# Mutating an antibody Fv against a DUF302 protein

Target, a DUF302 domain-containing protein from Catenuloplanes: MSATARHLAFALQALGETTNDVAEFLTAGGWTGLRSDGRACPIAIYLSSVVPNISDVYVTPYELVVVTADGEEIDTVLPVGPSDFVSAFDDGAYDDLAAVITDEFGEVTDDLER

Starting Fv, numbered sequentially along each chain: VH: QVQLQESGPGLVAPSQSLSITCTVSGFSLTDYYDNWVRQPPGKGLEWLGMILPGGILFYNSALKSRLSISKDNSKSQVFLKMNSLHTDDTARYYCARDNGEVIDYWGQGTTLTVSS VL: DIVLTQSPASLSASVGETVTITCRASGNIEGELAWYQQKQGKSPQLLVYYASSLEDGVPSRFSGSGSGTQYSLKINSLQPDDFGSYYCQHDLRPPFTFGGGTKLEIK

This is the structural model for those sequences.
Amino acid sequence: MSATARHLAFALQALGETTNDVAEFLTAGGWTGLRSDGRACPIAIYLSSVVPNISDVYVTPYELVVVTADGEEIDTVLPVGPSDFVSAFDDGAYDDLAAVITDEFGEVTDDLER
Amino acid sequence: QVQLQESGPGLVAPSQSLSITCTVSGFSLTDYYDNWVRQPPGKGLEWLGMILPGGILFYNSALKSRLSISKDNSKSQVFLKMNSLHTDDTARYYCARDNGEVIDYWGQGTTLTVSS
Amino acid sequence: DIVLTQSPASLSASVGETVTITCRASGNIEGELAWYQQKQGKSPQLLVYYASSLEDGVPSRFSGSGSGTQYSLKINSLQPDDFGSYYCQHDLRPPFTFGGGTKLEIK
Repeated sequence: MSATARHLAFALQALGETTNDVAEFLTAGGWTGLRSDGRACPIAIYLSSVVPNISDVYVTPYELVVVTADGEEIDTVLPVGPSDFVSAFDDGAYDDLAAVITDEFGEVTDDLER
Repeated sequence: QVQLQESGPGLVAPSQSLSITCTVSGFSLTDYYDNWVRQPPGKGLEWLGMILPGGILFYNSALKSRLSISKDNSKSQVFLKMNSLHTDDTARYYCARDNGEVIDYWGQGTTLTVSS
Repeated sequence: DIVLTQSPASLSASVGETVTITCRASGNIEGELAWYQQKQGKSPQLLVYYASSLEDGVPSRFSGSGSGTQYSLKINSLQPDDFGSYYCQHDLRPPFTFGGGTKLEIK
């Protein structure tokens, strides 16, 4: 297992084992994200923040793909807690973790406020 | 010239709090893990916790409610706090660098005595 | 949490002898095991990582082996400088627990 893959595994372990544990962890750290966007969901934002040298990250309930700055590709499965969180968040749960997107006039779009 | 140097209060009364500072040089805390380990007099090593790049934290399961680890990357410092001290917390406290695979460098440690 | 049980807890041996220290894990640690040497009054020092890889500068008379739940550190042709305490530690997943230690004494 590469050092980055090992660090990813520890970062995922720190999120917790249940959907609510994951949400509480992400809330405490302020990692908000976009619904239904694998590159910008709260977990994608978290991993990009805490794992060094990531150039790309993509998160679904079933898959985590990470590309490092030196070109290593890591493709793995999310643990159950994080996986369930992604599903619930994309279905509308955990409004406090949804990033607010504004248009060029400052108007809030359909995403929920943090 | 990797170095880690612990600094702490030496003597503390029971029920009070411990704060130990680990000052590092020769590497960046943004790139390496930092572990805390203690050793009571005449006894073995006990892992206390670690902080990773990005601030991810893990703690010894039995001590988790009393421990807090933090760092300041710009000052090259890692901090260990322990609350509600007991005489059983008397030990030498080490910080140690972890290269993501194993602890490869240890500080000299600092002794804490908890006594009334 | 994974518990590591070292044996023996203490050992007396003569210079030139070969000794073996064992570390048993309460679950499969997949070779994620390190050995440390601690001489009296000093900080621990890494000897072996990933069960069998020697750290740079460690004499070849030290060797690590094992897999799954059973691991060993072997010291061939014991030298005076080898006396002290030895600890195993797993690093599969946090918490990274240590074994209880083995004190190696000259006699």

Every structure and binding outcome here was computed, and none was measured.

Trial 1. The heavy-chain mutations were P to E at position 53 and L to I at position 57. P53 had rested against target H7 and P52, while L57 had no consistent contact. Predicted affinity decreased, so the starting Fv remained the working design. E53 only grazed target V50 and I57 stayed uninvolved, although heavy-chain Y33 gained a hydrogen bond to target H7. Lost nonpolar packing was the likely cost.

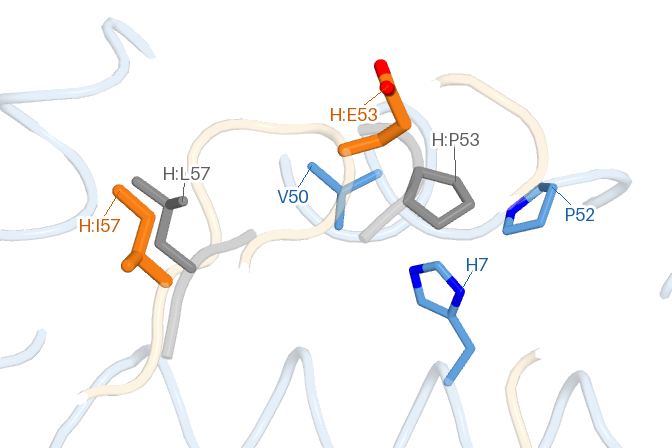
Heavy-chain P53 to E and L57 to I with target H7, V50 and P52, showing old side chains in gray, new ones in orange and target residues in blue. Here and below, any dashes link polar atoms that lie close in one sampled model; the text follows the consensus of the predictions, so the two can differ.

Trial 2. The heavy chain received Y to H at position 33, L to I at position 52 and F to G at position 58. All three had touched target F10, with Y33 also reaching target H7 and F58 target Q13 and A14. The modelled interface deteriorated sharply, and the set was dropped. No reliable pose emerged, plausibly because the hydrophobic cover around F10 had shrunk.

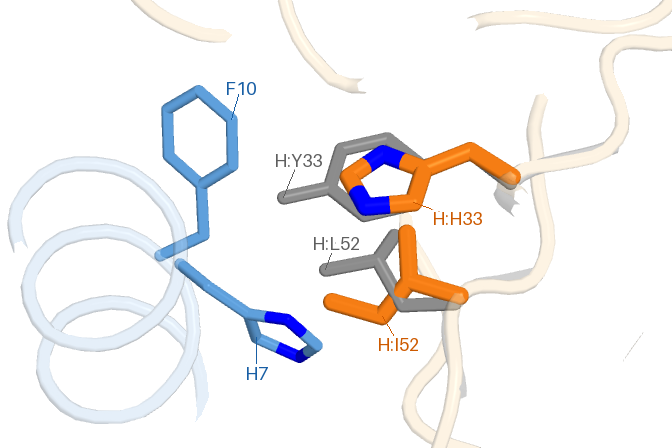
Heavy-chain Y33 to H and L52 to I, overlaid on the earlier pose, with target H7 and F10.

Trial 3. The mutation was P to Y at light-chain position 94, where proline had contacted target F10 and made a backbone hydrogen bond to target Q13. This was a much poorer predicted binder and was discarded. Y94 kept the bond but lay against Q13 instead of F10, and the salt bridge to target R6 passed from light-chain E32 to D91. Proline probably both shaped the loop and fitted the aromatic ring.

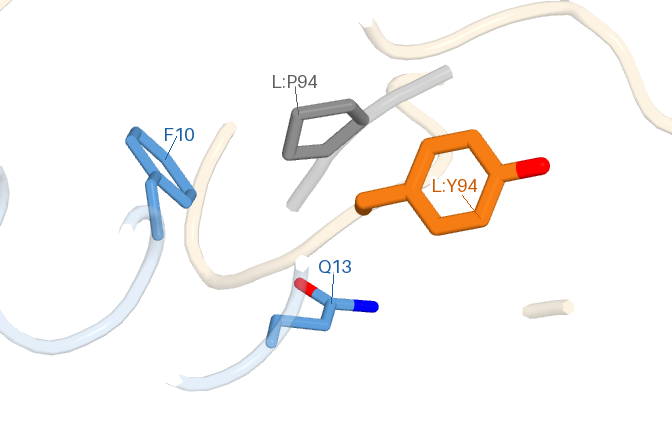
Light-chain P94 to Y with target F10 and Q13.

Trial 4. G to A at heavy-chain position 54 accompanied R to N at light-chain position 93. G54 had grazed target V50, and R93 target F10 and Q13. Predicted affinity increased, and this became the working design. A54 packed against V50 and N93 hydrogen-bonded to Q13, so either the added methyl or the amide pairing may have helped. Heavy-chain Y33 also gained a hydrogen bond to target H7, heavy-chain L52 left F10, and light-chain D91 replaced E32 in the salt bridge to target R6.

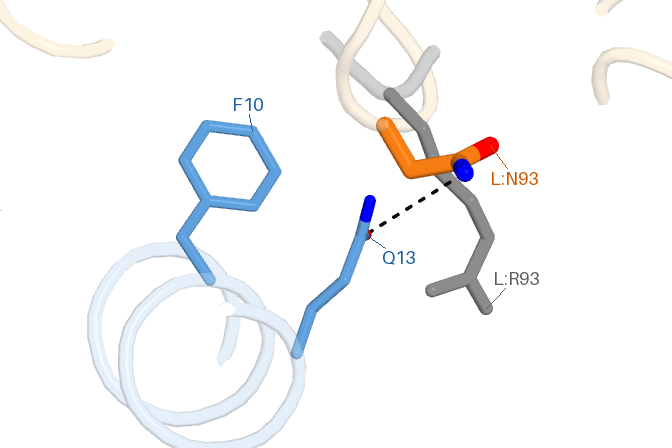
Light-chain R93 to N with target F10 and Q13.

Trial 5. The heavy chain received P to D at position 53, F to Y at position 58 and G to D at position 100. P53 had touched target H7, F58 had covered target F10, Q13 and A14, and the G100 backbone had hydrogen-bonded to target R6. The set was predicted to destabilize the complex greatly and was dropped. The Fv could not be placed confidently. Added charge and polarity may have been costly to bury.

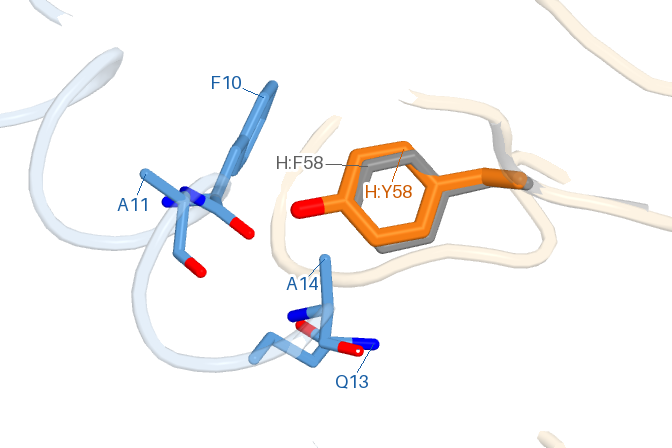
Heavy-chain F58 to Y, overlaid on the earlier pose, with target F10, A11, Q13 and A14.

Trial 6. G to D at heavy-chain position 100 was paired with N to G at light-chain position 93. The old residues had hydrogen-bonded to target R6 and Q13, respectively. Predicted affinity fell steeply, and neither was kept. D100 retained the backbone bond and touched target A3, but G93 lost the Q13 bond, and heavy-chain Y33 lost its bond to target H7. The missing amide, a looser loop or a poorly accommodated carboxylate could each have contributed.

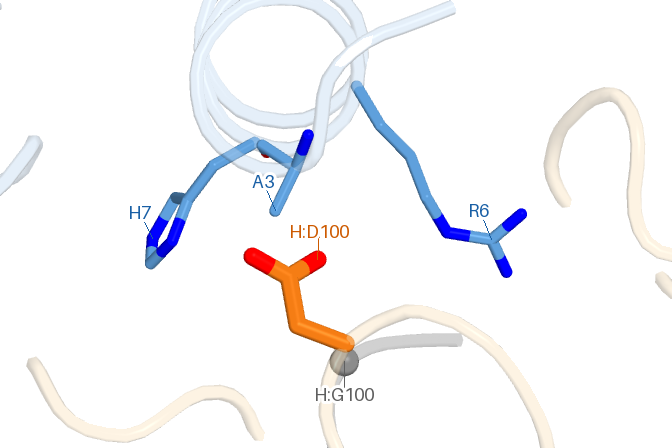
Heavy-chain G100 to D with target A3, R6 and H7.

Trial 7. The sole mutation was Y to F at heavy-chain position 33. Tyrosine had packed against target H7 and F10 and hydrogen-bonded to H7. The modelled interface improved, and F33 entered the working design. Its ring kept both packing contacts, suggesting that the hydroxyl's bond had not repaid the cost of shedding water. Elsewhere, heavy-chain E101 reached target A3, light-chain Y50 hydrogen-bonded to the backbone of target M1, and heavy-chain I56 left target A11.

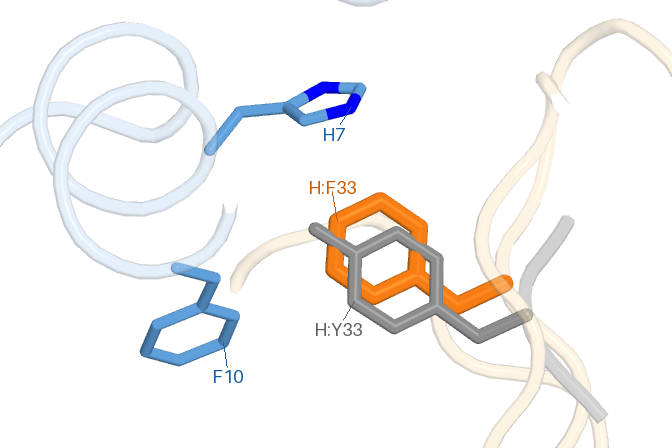
Heavy-chain Y33 to F with target H7 and F10.

Trial 8. I to T at heavy-chain position 56 came with light-chain L to V at position 92 and N to P at position 93. I56 had contacted target V50, L92 had brushed target R6 and F10, and N93 had hydrogen-bonded to target Q13. The variant was a poorer predicted binder and was set aside. V92 packed against target M1, R6 and F10, but T56 only skimmed target A14 and Y46. Losing the V50 packing, the N93 bond and the light-chain D91 salt bridge to R6 apparently outweighed the gains.

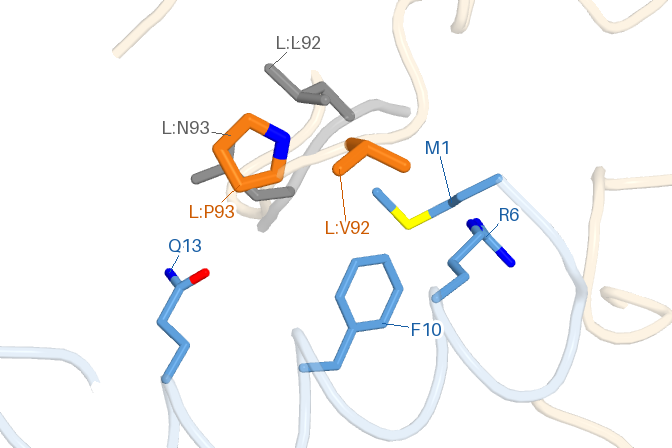
Light-chain L92 to V and N93 to P with target M1, R6, F10 and Q13.

Trial 9. Heavy-chain L to N at position 52 and A to S at position 54 joined light-chain D to P at position 91. L52 had touched target H7 and A54 target V50, while D91 had held target R6 through packing, a salt bridge and a backbone hydrogen bond. Predicted affinity decreased greatly, leaving the working design unchanged. No dependable pose resulted. Polar replacements may have weakened packing, and proline removed a charge and perhaps distorted the loop.

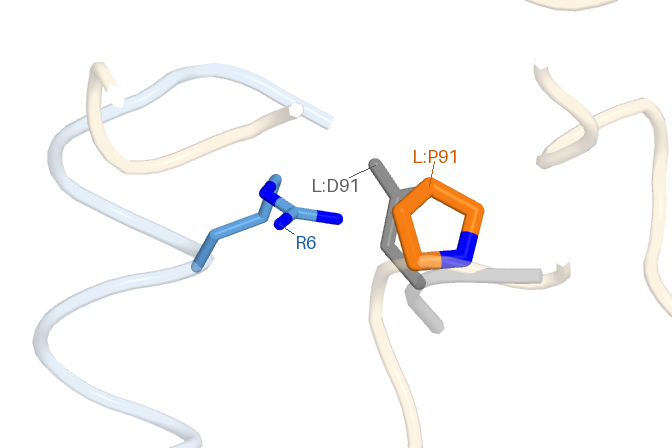
Light-chain D91 to P, overlaid on the earlier pose, with target R6.

Trial 10. Heavy-chain P to I at position 53 and E to L at position 101 joined light-chain L to V at position 33. P53 had touched target H7 and E101 target A3, while L33 had no lasting contact. The set was predicted to stabilize the complex, and all three entered the working design. I53 spanned target H7 and P52, L101 covered target S2 and A3, and V33 remained uninvolved. Heavy-chain L52 moved from H7 to target F10 and heavy-chain I56 reached target Y46, though the light-chain Y50 bond disappeared. Broader hydrophobic packing was the likely benefit, but no single mutation could be credited.

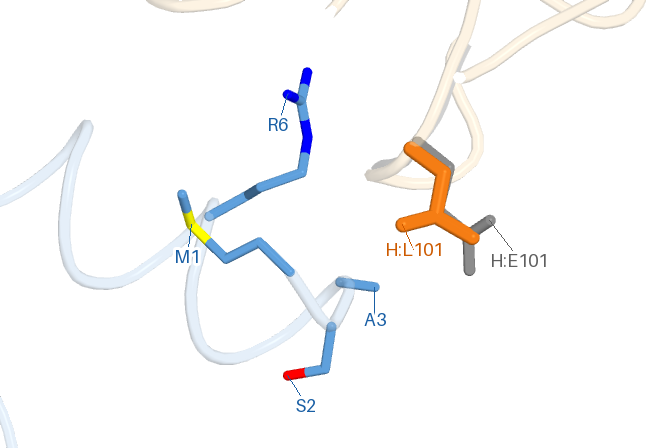
Heavy-chain E101 to L with target M1, S2, A3 and R6.

Trial 11. The heavy-chain mutations were F to L at position 33 and A to P at position 54. F33 had lain against target H7 and F10, and A54 against target V50. The modelled interface deteriorated severely, and both were dropped. P54 still met V50, but L33 merely brushed H7, and the salt bridge to target R6 shifted from light-chain E32 to heavy-chain D98. Losing the aromatic ring probably mattered, though proline may also have strained its loop.

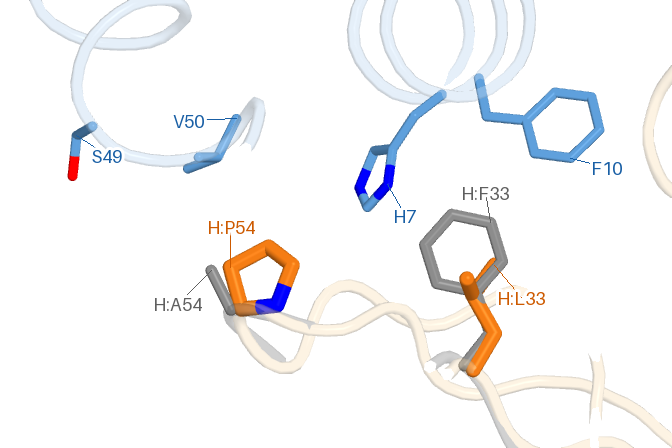
Heavy-chain A54 to P and F33 to L with target H7, F10, S49 and V50.

Trial 12. The mutation was L to F at light-chain position 92, which had lightly touched target R6 and F10. Predicted affinity was essentially unchanged, and leucine stayed. F92 only grazed F10, suggesting a peripheral position. Heavy-chain I56 lost target Y46 and light-chain N93 lost its bond to target Q13, so the contacts did not fully explain the neutral result.

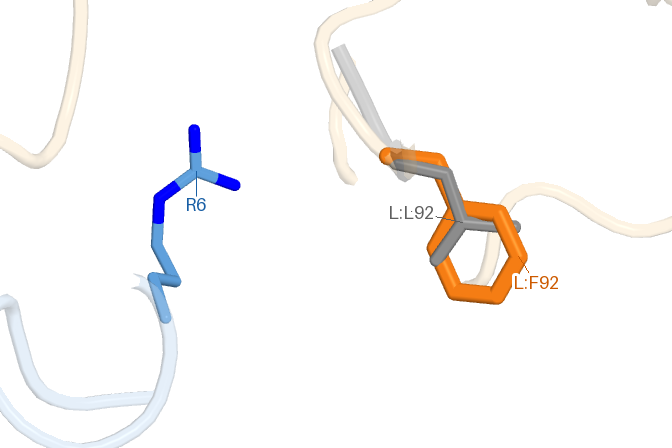
Light-chain L92 to F with target R6.

Trial 13. Heavy-chain I to L at position 53 and I to T at position 56 accompanied light-chain F to W at position 96. I53 had contacted target H7 and P52, I56 target Y46 and V50, and F96 target F10. A far poorer predicted binder resulted and was discarded. L53 and W96 kept those partners, but T56 only skimmed target A14 and Y46, and heavy-chain L52 left F10. Threonine again seemed too small and polar for this patch, and tryptophan may have crowded its neighbours.

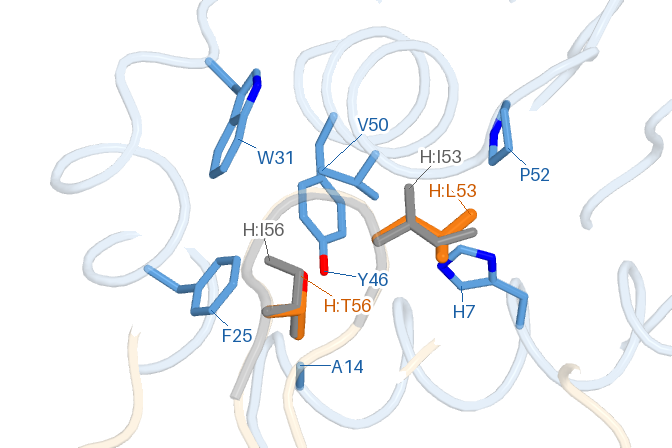
Heavy-chain I56 to T and I53 to L with target H7, A14, F25, W31, Y46, V50 and P52.

Trial 14. I to F at heavy-chain position 56 was paired with L to E at light-chain position 92. I56 had rested on target Y46 and V50, and L92 had brushed target R6 and F10. The pair was predicted to destabilize the complex strongly and was rejected. The pose was uncertain, leaving an oversized ring or an unfavorable charge as tentative explanations.

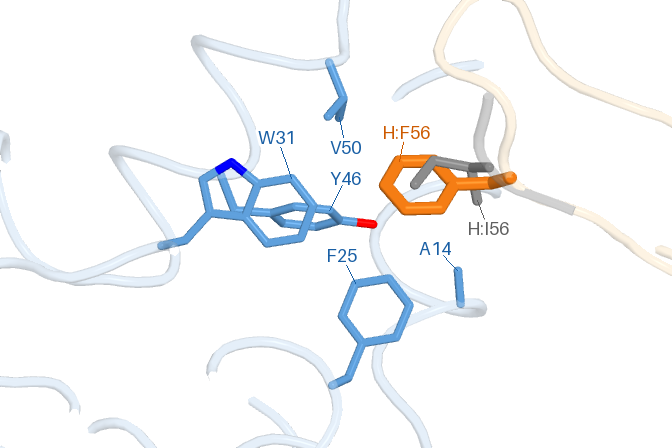
Heavy-chain I56 to F with target A14, F25, W31, Y46 and V50.

Trial 15. Heavy-chain I to K at position 56 and G to Y at position 100 joined light-chain P to R at position 94. I56 had contacted target Y46 and V50, G100 target R6, and P94 target F10 and Q13. Predicted affinity dropped sharply, and the working design stood. No trustworthy pose was found. Charges at nonpolar contacts, or bulk in place of glycine, may have disrupted the fit.

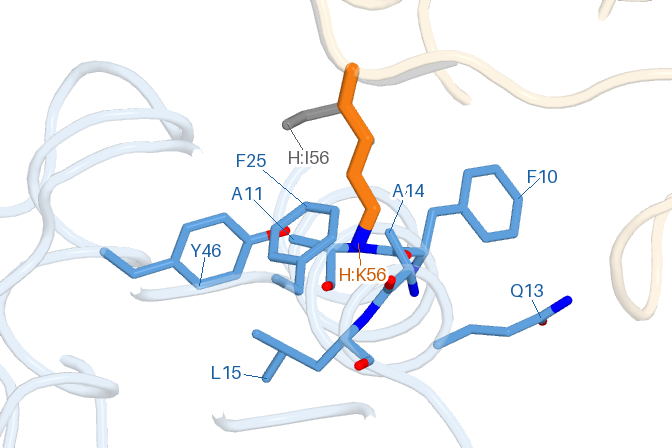
Heavy-chain I56 to K, overlaid on the earlier pose, with target F10, A11, Q13, A14, L15, F25 and Y46.

The best design came from trial 10 and carried heavy-chain F33, I53, A54 and L101 with light-chain V33 and N93. It had a confidently modelled interface and was a far better predicted binder than the start.

Final Fv: VH: QVQLQESGPGLVAPSQSLSITCTVSGFSLTDYFDNWVRQPPGKGLEWLGMILIAGILFYNSALKSRLSISKDNSKSQVFLKMNSLHTDDTARYYCARDNGLVIDYWGQGTTLTVSS VL: DIVLTQSPASLSASVGETVTITCRASGNIEGEVAWYQQKQGKSPQLLVYYASSLEDGVPSRFSGSGSGTQYSLKINSLQPDDFGSYYCQHDLNPPFTFGGGTKLEIK

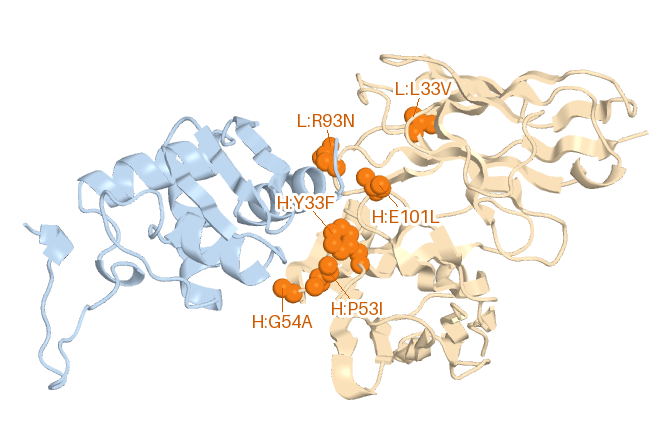
The final complex, with the target pale blue, the binder pale orange and side chains that differ from the start as orange spheres.

The predictions favored a hydrophobic enclosure for target F10, built from heavy-chain F33, M50, L52 and F58 and light-chain P94 and F96. Single mutations supported phenylalanine over tyrosine at heavy-chain 33 and proline over tyrosine at light-chain 94. Around this core, combined mutations pointed to aliphatic heavy-chain residues: I53 on target H7 and P52, A54 on target V50, I56 on target Y46 and V50, and L101 on target S2 and A3.

The favored polar contacts centred on target R6, held by the backbones of heavy-chain G100 and light-chain D91 and by acidic light-chain E32, and on target Q13, met by light-chain N93 and the P94 backbone. The predictions argued against removing the rings at heavy-chain 33 or 58, placing polar or charged residues at heavy-chain 52, 53, 54 or 56, and enlarging heavy-chain I56 or G100, although each was tried only alongside other mutations.